Interviewer: The target is a DUF2007 domain-containing protein from Methylocystaceae: MQEILRSNDAVLLSFVQATLTAEGVEHMVVDANMSVMQGSLGILAARVLVPDDQEARARRVLSESGIAHELRPPTP

The starting antibody Fv, numbered sequentially along each chain, is: VH: QVQLVQSGAEVKKPGSSVKVSCKASGGDFNKYIVSWVRQAPGQGLEWMGGIILLNGFANYAQKFQGRVTITADESTSTAYMELSSLRSEDTAVYYCARPHLRLRFGKQIWGQGTMVTVSS VL: DIQMTQSPSTLSASVGDRVTITCRASRDIYKLLAWYQQKPGKAPKLLIYLASRLESGVPSRFSGSGSGTEFTLTISSLQPDDFATYYCQQLGYYLSWTFGGGTKVEIK

Folding the sequences together gives this model.
């Protein structure tokens, strides 16, 4: 699993999930419920993870949607 | 081929509510976002809010926060926009639209519009 | 919410003219901007998305440029069919839209 994006923006996270689902890219969002629990005092961050063999495809799909600037740099 | 068909024109009294429907035909319902845009006579376009049909997540323009509710029913492929506490300034044509996410989802499409008239 | 400032509000032009319409965002929106054409009594029609990408079926005389906060729609040679009102729109993550005030392109 590779982390391709980390955000506390619910609109961005919802768009990313919908886009990856529509393209048939396996993905997983972690720490989303922690963001709700942390409300007024915590850092609201969720991580979008994809399988290693789908990372390039996921990054391409999201970059073509105009949000390349939101993606984490690839891990070597 | 995806089409968006909206409910018919409505005449409402001030202080009441209106609920406009937008039915999608064809295509994969789960892959769509539906946005709601209105246009008062002689005026520009005004975004009201939108919804992700996959999970029901809705986002609203600040101006309409608290007065607008956008929902969807996956079983009928229909999105709804409800605007409460109507005023004469809410007289407008209300459009639903599916934004262009990617080339794979085809062209952006708009419903035909629903005229809502608010008068005493 | 992002504010979109569009100029001019009205533009008079002749067939064959090069027409330029500008749009300014209140903050950096990267390339998340679209352009629309609207004729009276009709729904808006998407022309350009992601600042510079032409929607399918849109004539190549339409082009878009810009990023960040400053964007331009250009019609290289105005045709009779192009007399309409044009709107810029901040795309957000396709779930948060803001329209500019519009530019009416009128026959001179």

Designer: All structures and binding changes here are computed predictions rather than measurements.

Interviewer: Heavy-chain Arg104 forms a salt bridge with target Glu23 but sits near the like charge of target Arg57, while light-chain Tyr30 rests against target His69. Is heavy-chain Arg104→Lys/light-chain Tyr30→Gln deleterious to binding?

Designer: No, it is predicted to be about neutral, so the parent sequence stays. Lys104 pairs with target Glu64 instead, and Gln30 hydrogen-bonds to His69. Light-chain Tyr93 loses target Leu12 and Glu70. Gains and losses may cancel, but the two mutations cannot be judged separately here.

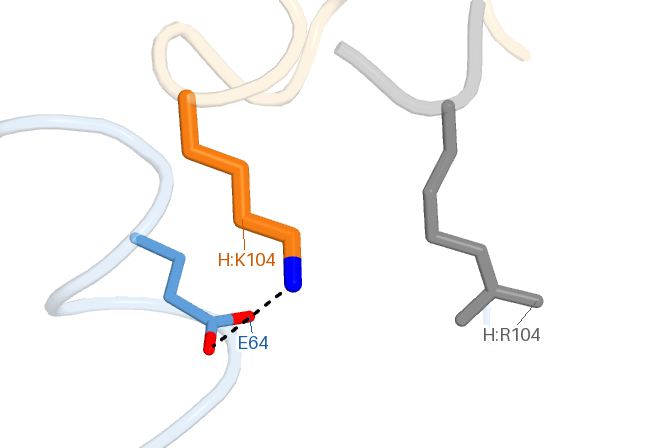
Heavy-chain Arg104→Lys beside target Glu64, with the old binder laid onto the new pose, the old side chain gray, the new orange and the target blue. Here and below, any dashes link polar atoms that lie close in one sampled model; the description keeps to bonds found in a majority of the models.

Interviewer: Heavy-chain Arg102 makes salt bridges to target Glu23 and Glu64 and touches Val61. Arg102→Trp would impair recognition. True?

Designer: True, predicted recognition is impaired, and we keep arginine. The model cannot place this mutant with confidence. A bulky, uncharged ring is probably a poor partner for two acidic side chains.

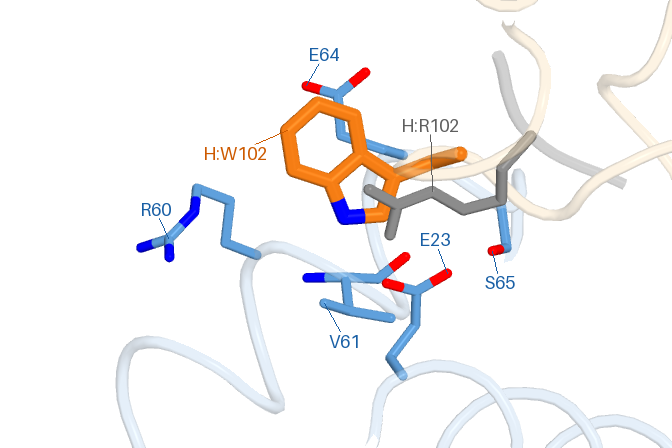
Heavy-chain Arg102→Trp with target Glu23, Arg60, Val61, Glu64 and Ser65.

Interviewer: Heavy-chain Phe57, in CDR-H2, lies against target Ala10, Val11 and Ser14. Does Phe57→Asn weaken or strengthen the association?

Designer: It weakens the predicted association, so phenylalanine stays. Asn57 hydrogen-bonds to Ser14, and heavy-chain Arg104 gains a salt bridge to target Glu64. Those polar contacts apparently cannot replace a ring covering the small nonpolar side chains of Ala10 and Val11.

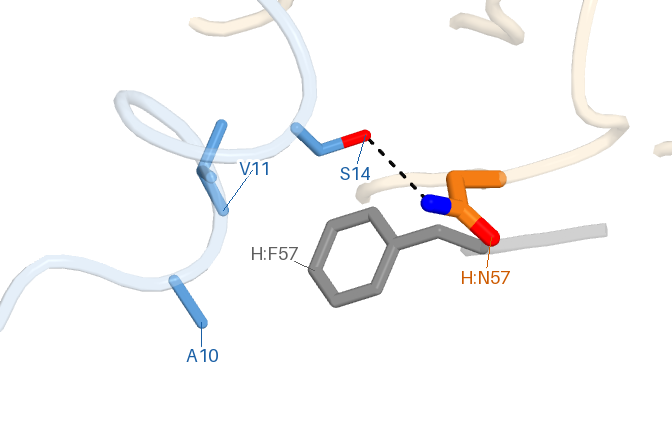
Heavy-chain Phe57→Asn with target Ala10, Val11 and Ser14.

Interviewer: Heavy-chain Ile33 grazes target Phe15, and heavy-chain Ile52 sits against target Ser14. How does Ile33→Leu/Ile52→Lys change affinity?

Designer: It probably lowers it, and the pair is dropped. No reliable binding geometry emerges. Placing a charge near the largely nonpolar face of this helix may be costly, though the leucine could also contribute.

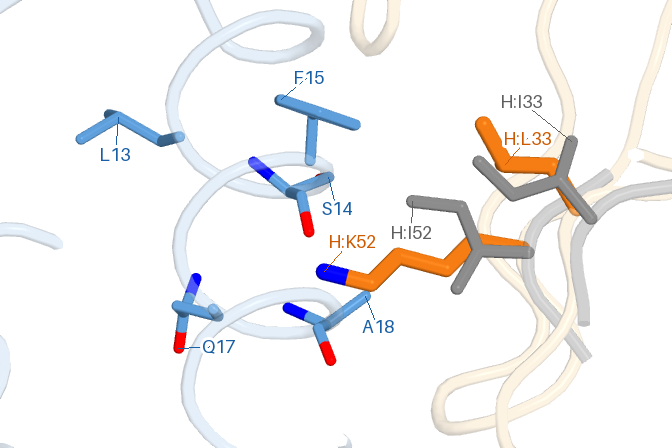
Heavy-chain Ile33→Leu/Ile52→Lys, laid onto the parent's pose, with target Leu13, Ser14, Phe15, Gln17 and Ala18.

Interviewer: Heavy-chain Gly106, in CDR-H3, has no consistent contact with the target. Should I expect Gly106→Arg to boost binding?

Designer: Yes, a boost is predicted, and this becomes the parent sequence. Arg106 makes no consistent contact either, but others shift. Heavy-chain Ile52 reaches target Ala18, heavy-chain Arg104 reaches target Ser65, and light-chain Tyr94 reaches target Val11, while light-chain Tyr93 loses target Leu12 and Glu70. Replacing glycine may restrain the loop, or added positive charge may suit this acidic site.

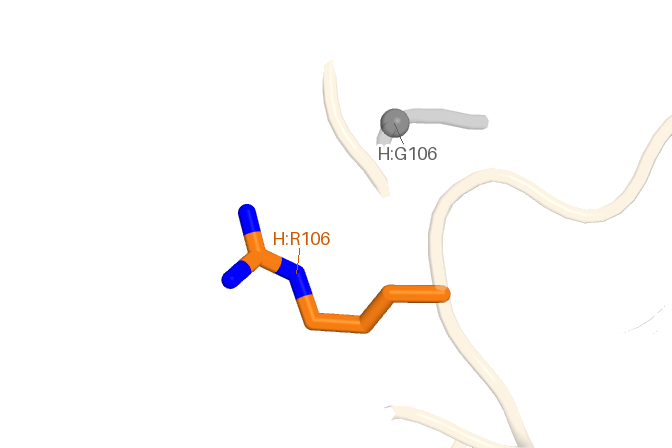
Heavy-chain Gly106→Arg, with the old binder laid onto the new pose and no target residue near enough to draw.

Interviewer: In CDR-L3, light-chain Tyr93 now lacks a stable target contact, and Leu95 touches target Val11. Does Tyr93→Arg/Leu95→Ile reduce the binder's hold?

Designer: No, the modelled hold becomes firmer, and both enter the parent sequence. Arg93 forms a salt bridge with target Asp9, while Ile95 brushes target Val11 and Phe15. Light-chain Tyr94 exchanges its contact with Asp9 for one with target Ile67. The new charge pair is a plausible explanation, but neither mutation is tested alone.

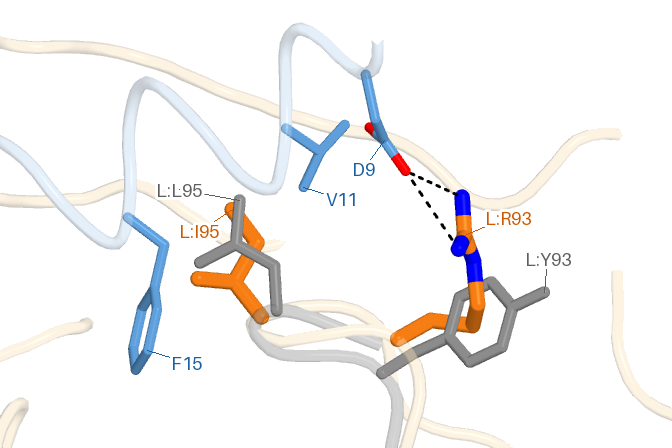
Light-chain Tyr93→Arg/Leu95→Ile with target Asp9, Val11 and Phe15.

Interviewer: Heavy-chain Leu54 nestles against target Ala18 and Thr21. Is Leu54→Ala deleterious?

Designer: Yes, it is predicted to be deleterious, so leucine remains. Ala54 only just reaches Ala18, and heavy-chain Arg102 loses target Val61. This stretch of helix presents small side chains, so the binder probably has to supply the nonpolar bulk.

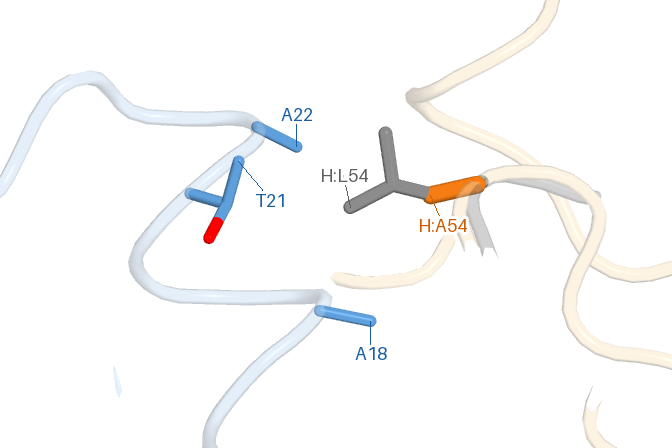
Heavy-chain Leu54→Ala with target Ala18, Thr21 and Ala22.

Interviewer: Heavy-chain Asn55 hydrogen-bonds to target Ser14. Asn55→Ser would impair recognition. True?

Designer: Not true; predicted recognition stays about steady, and the parent sequence is unchanged. Ser55 makes no lasting contact, which suggests that the hydrogen bond contributes little. Water can often substitute for such a partner.

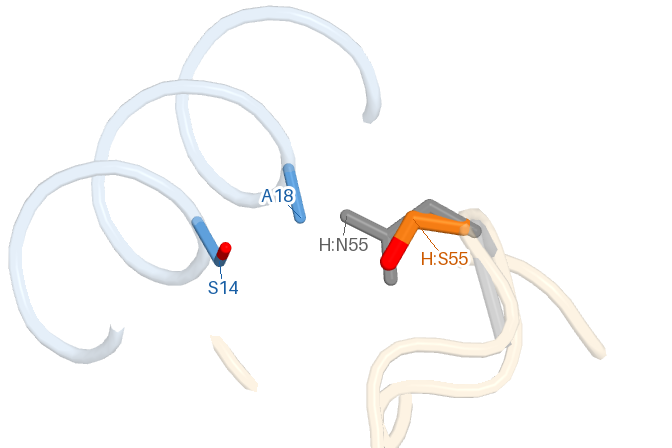
Heavy-chain Asn55→Ser with target Ser14 and Ala18.

Interviewer: Light-chain Tyr30 still rests against target His69. Does Tyr30→Gln on its own weaken or strengthen the association?

Designer: It weakens it in the model, so tyrosine stays. Gln30 touches His69, but without the hydrogen bond seen in the earlier double mutant. An aromatic ring may offer histidine a better surface. That earlier neutral result involved another mutation and a different parent sequence, either of which could explain the difference.

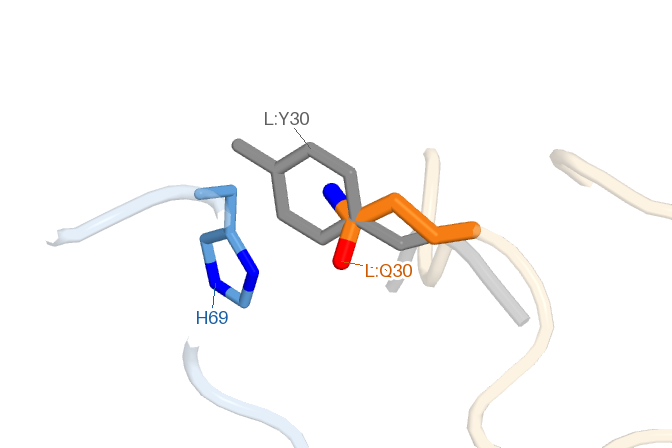
Light-chain Tyr30→Gln with target His69.

Interviewer: Heavy-chain Asn30 skims target Ala22, and heavy-chain Leu101 fits against target Phe15 and Ala18. How does Asn30→Lys/Leu101→Trp change affinity?

Designer: Predicted affinity falls sharply, and neither is kept. The model finds no convincing arrangement for the complex. Tryptophan may be too large for the space beside Phe15, although a cost from the lysine cannot be excluded.

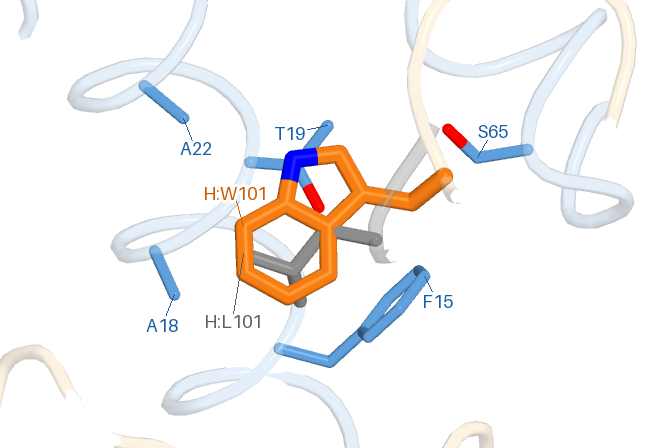
Heavy-chain Leu101→Trp with target Phe15, Ala18, Thr19, Ala22 and Ser65.

Interviewer: Heavy-chain Ile52 now contacts target Ser14 and Phe15. Should I expect Ile52→Gln to boost binding?

Designer: No, expect a large decline, so isoleucine stays. The binder adopts a different modelled pose, in which Gln52 has no regular target contact. Along with the earlier lysine-containing mutant, this suggests that the position needs a nonpolar side chain.

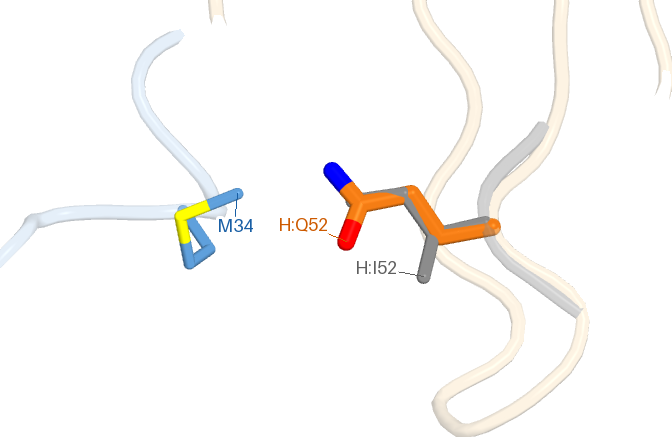
Heavy-chain Ile52→Gln near target Met34, with the old binder laid onto the new pose.

Interviewer: Light-chain Tyr94 touches target Val11, Leu12, Phe15, Ile67 and Glu70, and hydrogen-bonds to Glu70. Does Tyr94→Leu loosen the binder's hold?

Designer: Yes, the predicted hold is reduced, and we retain tyrosine. Leu94 keeps only Val11 and Leu12. It seems too short to span this hydrophobic patch, and it has no hydroxyl to offer Glu70.

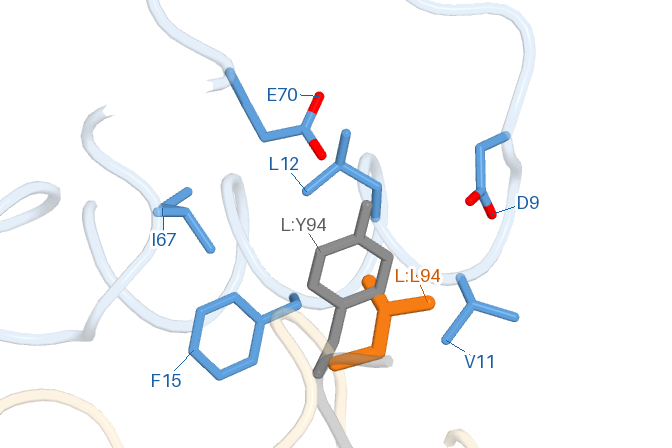
Light-chain Tyr94→Leu with target Asp9, Val11, Leu12, Phe15, Ile67 and Glu70.

Interviewer: Light-chain Glu55, in CDR-L2, makes no persistent contact with the target. Is Glu55→Gln deleterious?

Designer: No, it is predicted to be advantageous, and it joins the parent sequence. Gln55 also stays clear of the target, and heavy-chain Arg104 loses its packing against target Ser65, so contacts do not explain the gain. Removing a negative charge might ease repulsion from the acidic site.

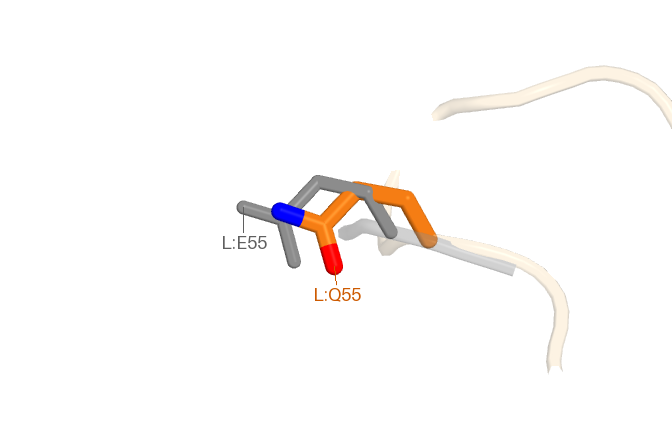
Light-chain Glu55→Gln, with no target residue near enough to draw.

Interviewer: Heavy-chain Asn55 retains its hydrogen bond to target Ser14. Asn55→Lys would impair recognition. True?

Designer: True, predicted recognition is badly impaired, so asparagine remains. No trustworthy pose is found. Since serine is tolerated, losing the hydrogen bond is an unlikely cause. Lysine's length or charge probably fits poorly against the helix.

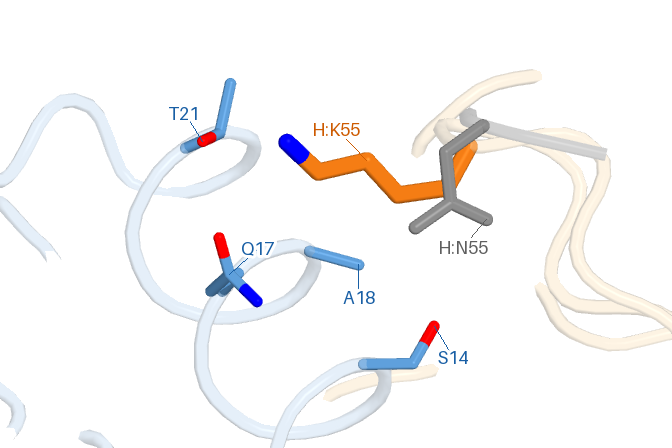
Heavy-chain Asn55→Lys, laid onto the parent's pose, with target Ser14, Gln17, Ala18 and Thr21.

Interviewer: Heavy-chain Arg104 now lies against target Phe15 and hydrogen-bonds to the backbone of target Ser65. Does Arg104→Met weaken or strengthen the association?

Designer: It greatly weakens the computed association, and arginine stays. Met104 touches Phe15 and Ser65, but the hydrogen bond is gone. Lysine is tolerated in the earlier double mutant, so a positively charged hydrogen-bond donor seems to be what matters.

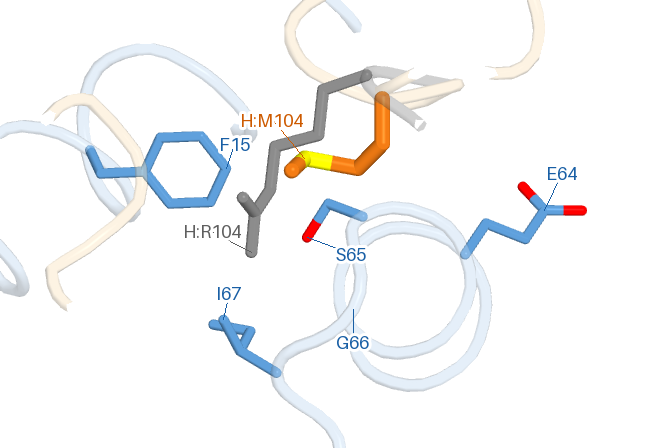
Heavy-chain Arg104→Met with target Phe15, Glu64, Ser65, Gly66 and Ile67.

Interviewer: Which design comes out best overall?

Designer: The one carrying heavy-chain Gly106→Arg and light-chain Glu55→Gln/Tyr93→Arg/Leu95→Ile. It is predicted to bind far better than the starting antibody, with a confidently modelled interface. Its sequence is: VH: QVQLVQSGAEVKKPGSSVKVSCKASGGDFNKYIVSWVRQAPGQGLEWMGGIILLNGFANYAQKFQGRVTITADESTSTAYMELSSLRSEDTAVYYCARPHLRLRFRKQIWGQGTMVTVSS VL: DIQMTQSPSTLSASVGDRVTITCRASRDIYKLLAWYQQKPGKAPKLLIYLASRLQSGVPSRFSGSGSGTEFTLTISSLQPDDFATYYCQQLGRYISWTFGGGTKVEIK

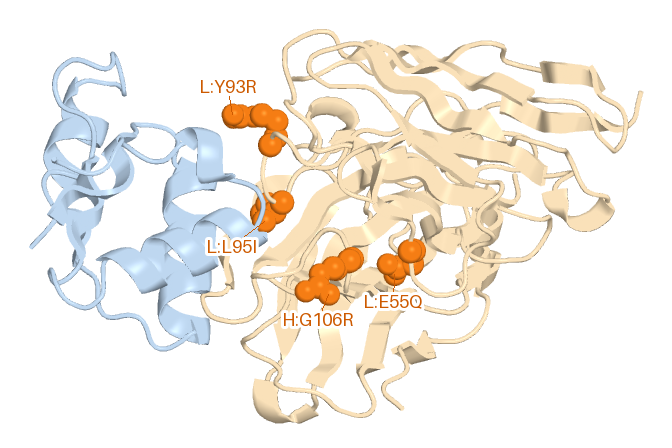
The final complex, with the target pale blue, the binder pale orange and side chains that differ from the start as orange spheres.

Interviewer: What does this target want from a binder?

Designer: The predictions favor nonpolar coverage of the target helix from Val11 to Ala22. Heavy-chain Ile52, Leu54 and probably Leu101 suit medium-sized aliphatic side chains. Aromatic rings are favored at heavy-chain Phe57, over target Val11; light-chain Tyr94, across target Phe15 and Ile67 to Glu70; and light-chain Tyr30, against target His69.

Around that patch, they favor positive charge: heavy-chain Arg102 for target Glu23 and Glu64, heavy-chain Arg104 near target Ser65, and possibly light-chain Arg93 for target Asp9. Heavy-chain Arg106 and light-chain Gln55 also shift the net charge upward, without direct contact.

They argue against shrinking the nonpolar contacts or making them polar, and against uncharged replacements at heavy-chain 102 and 104. Positive charge is not welcome everywhere: heavy-chain 55 is best kept small and neutral, and heavy-chain 52 nonpolar.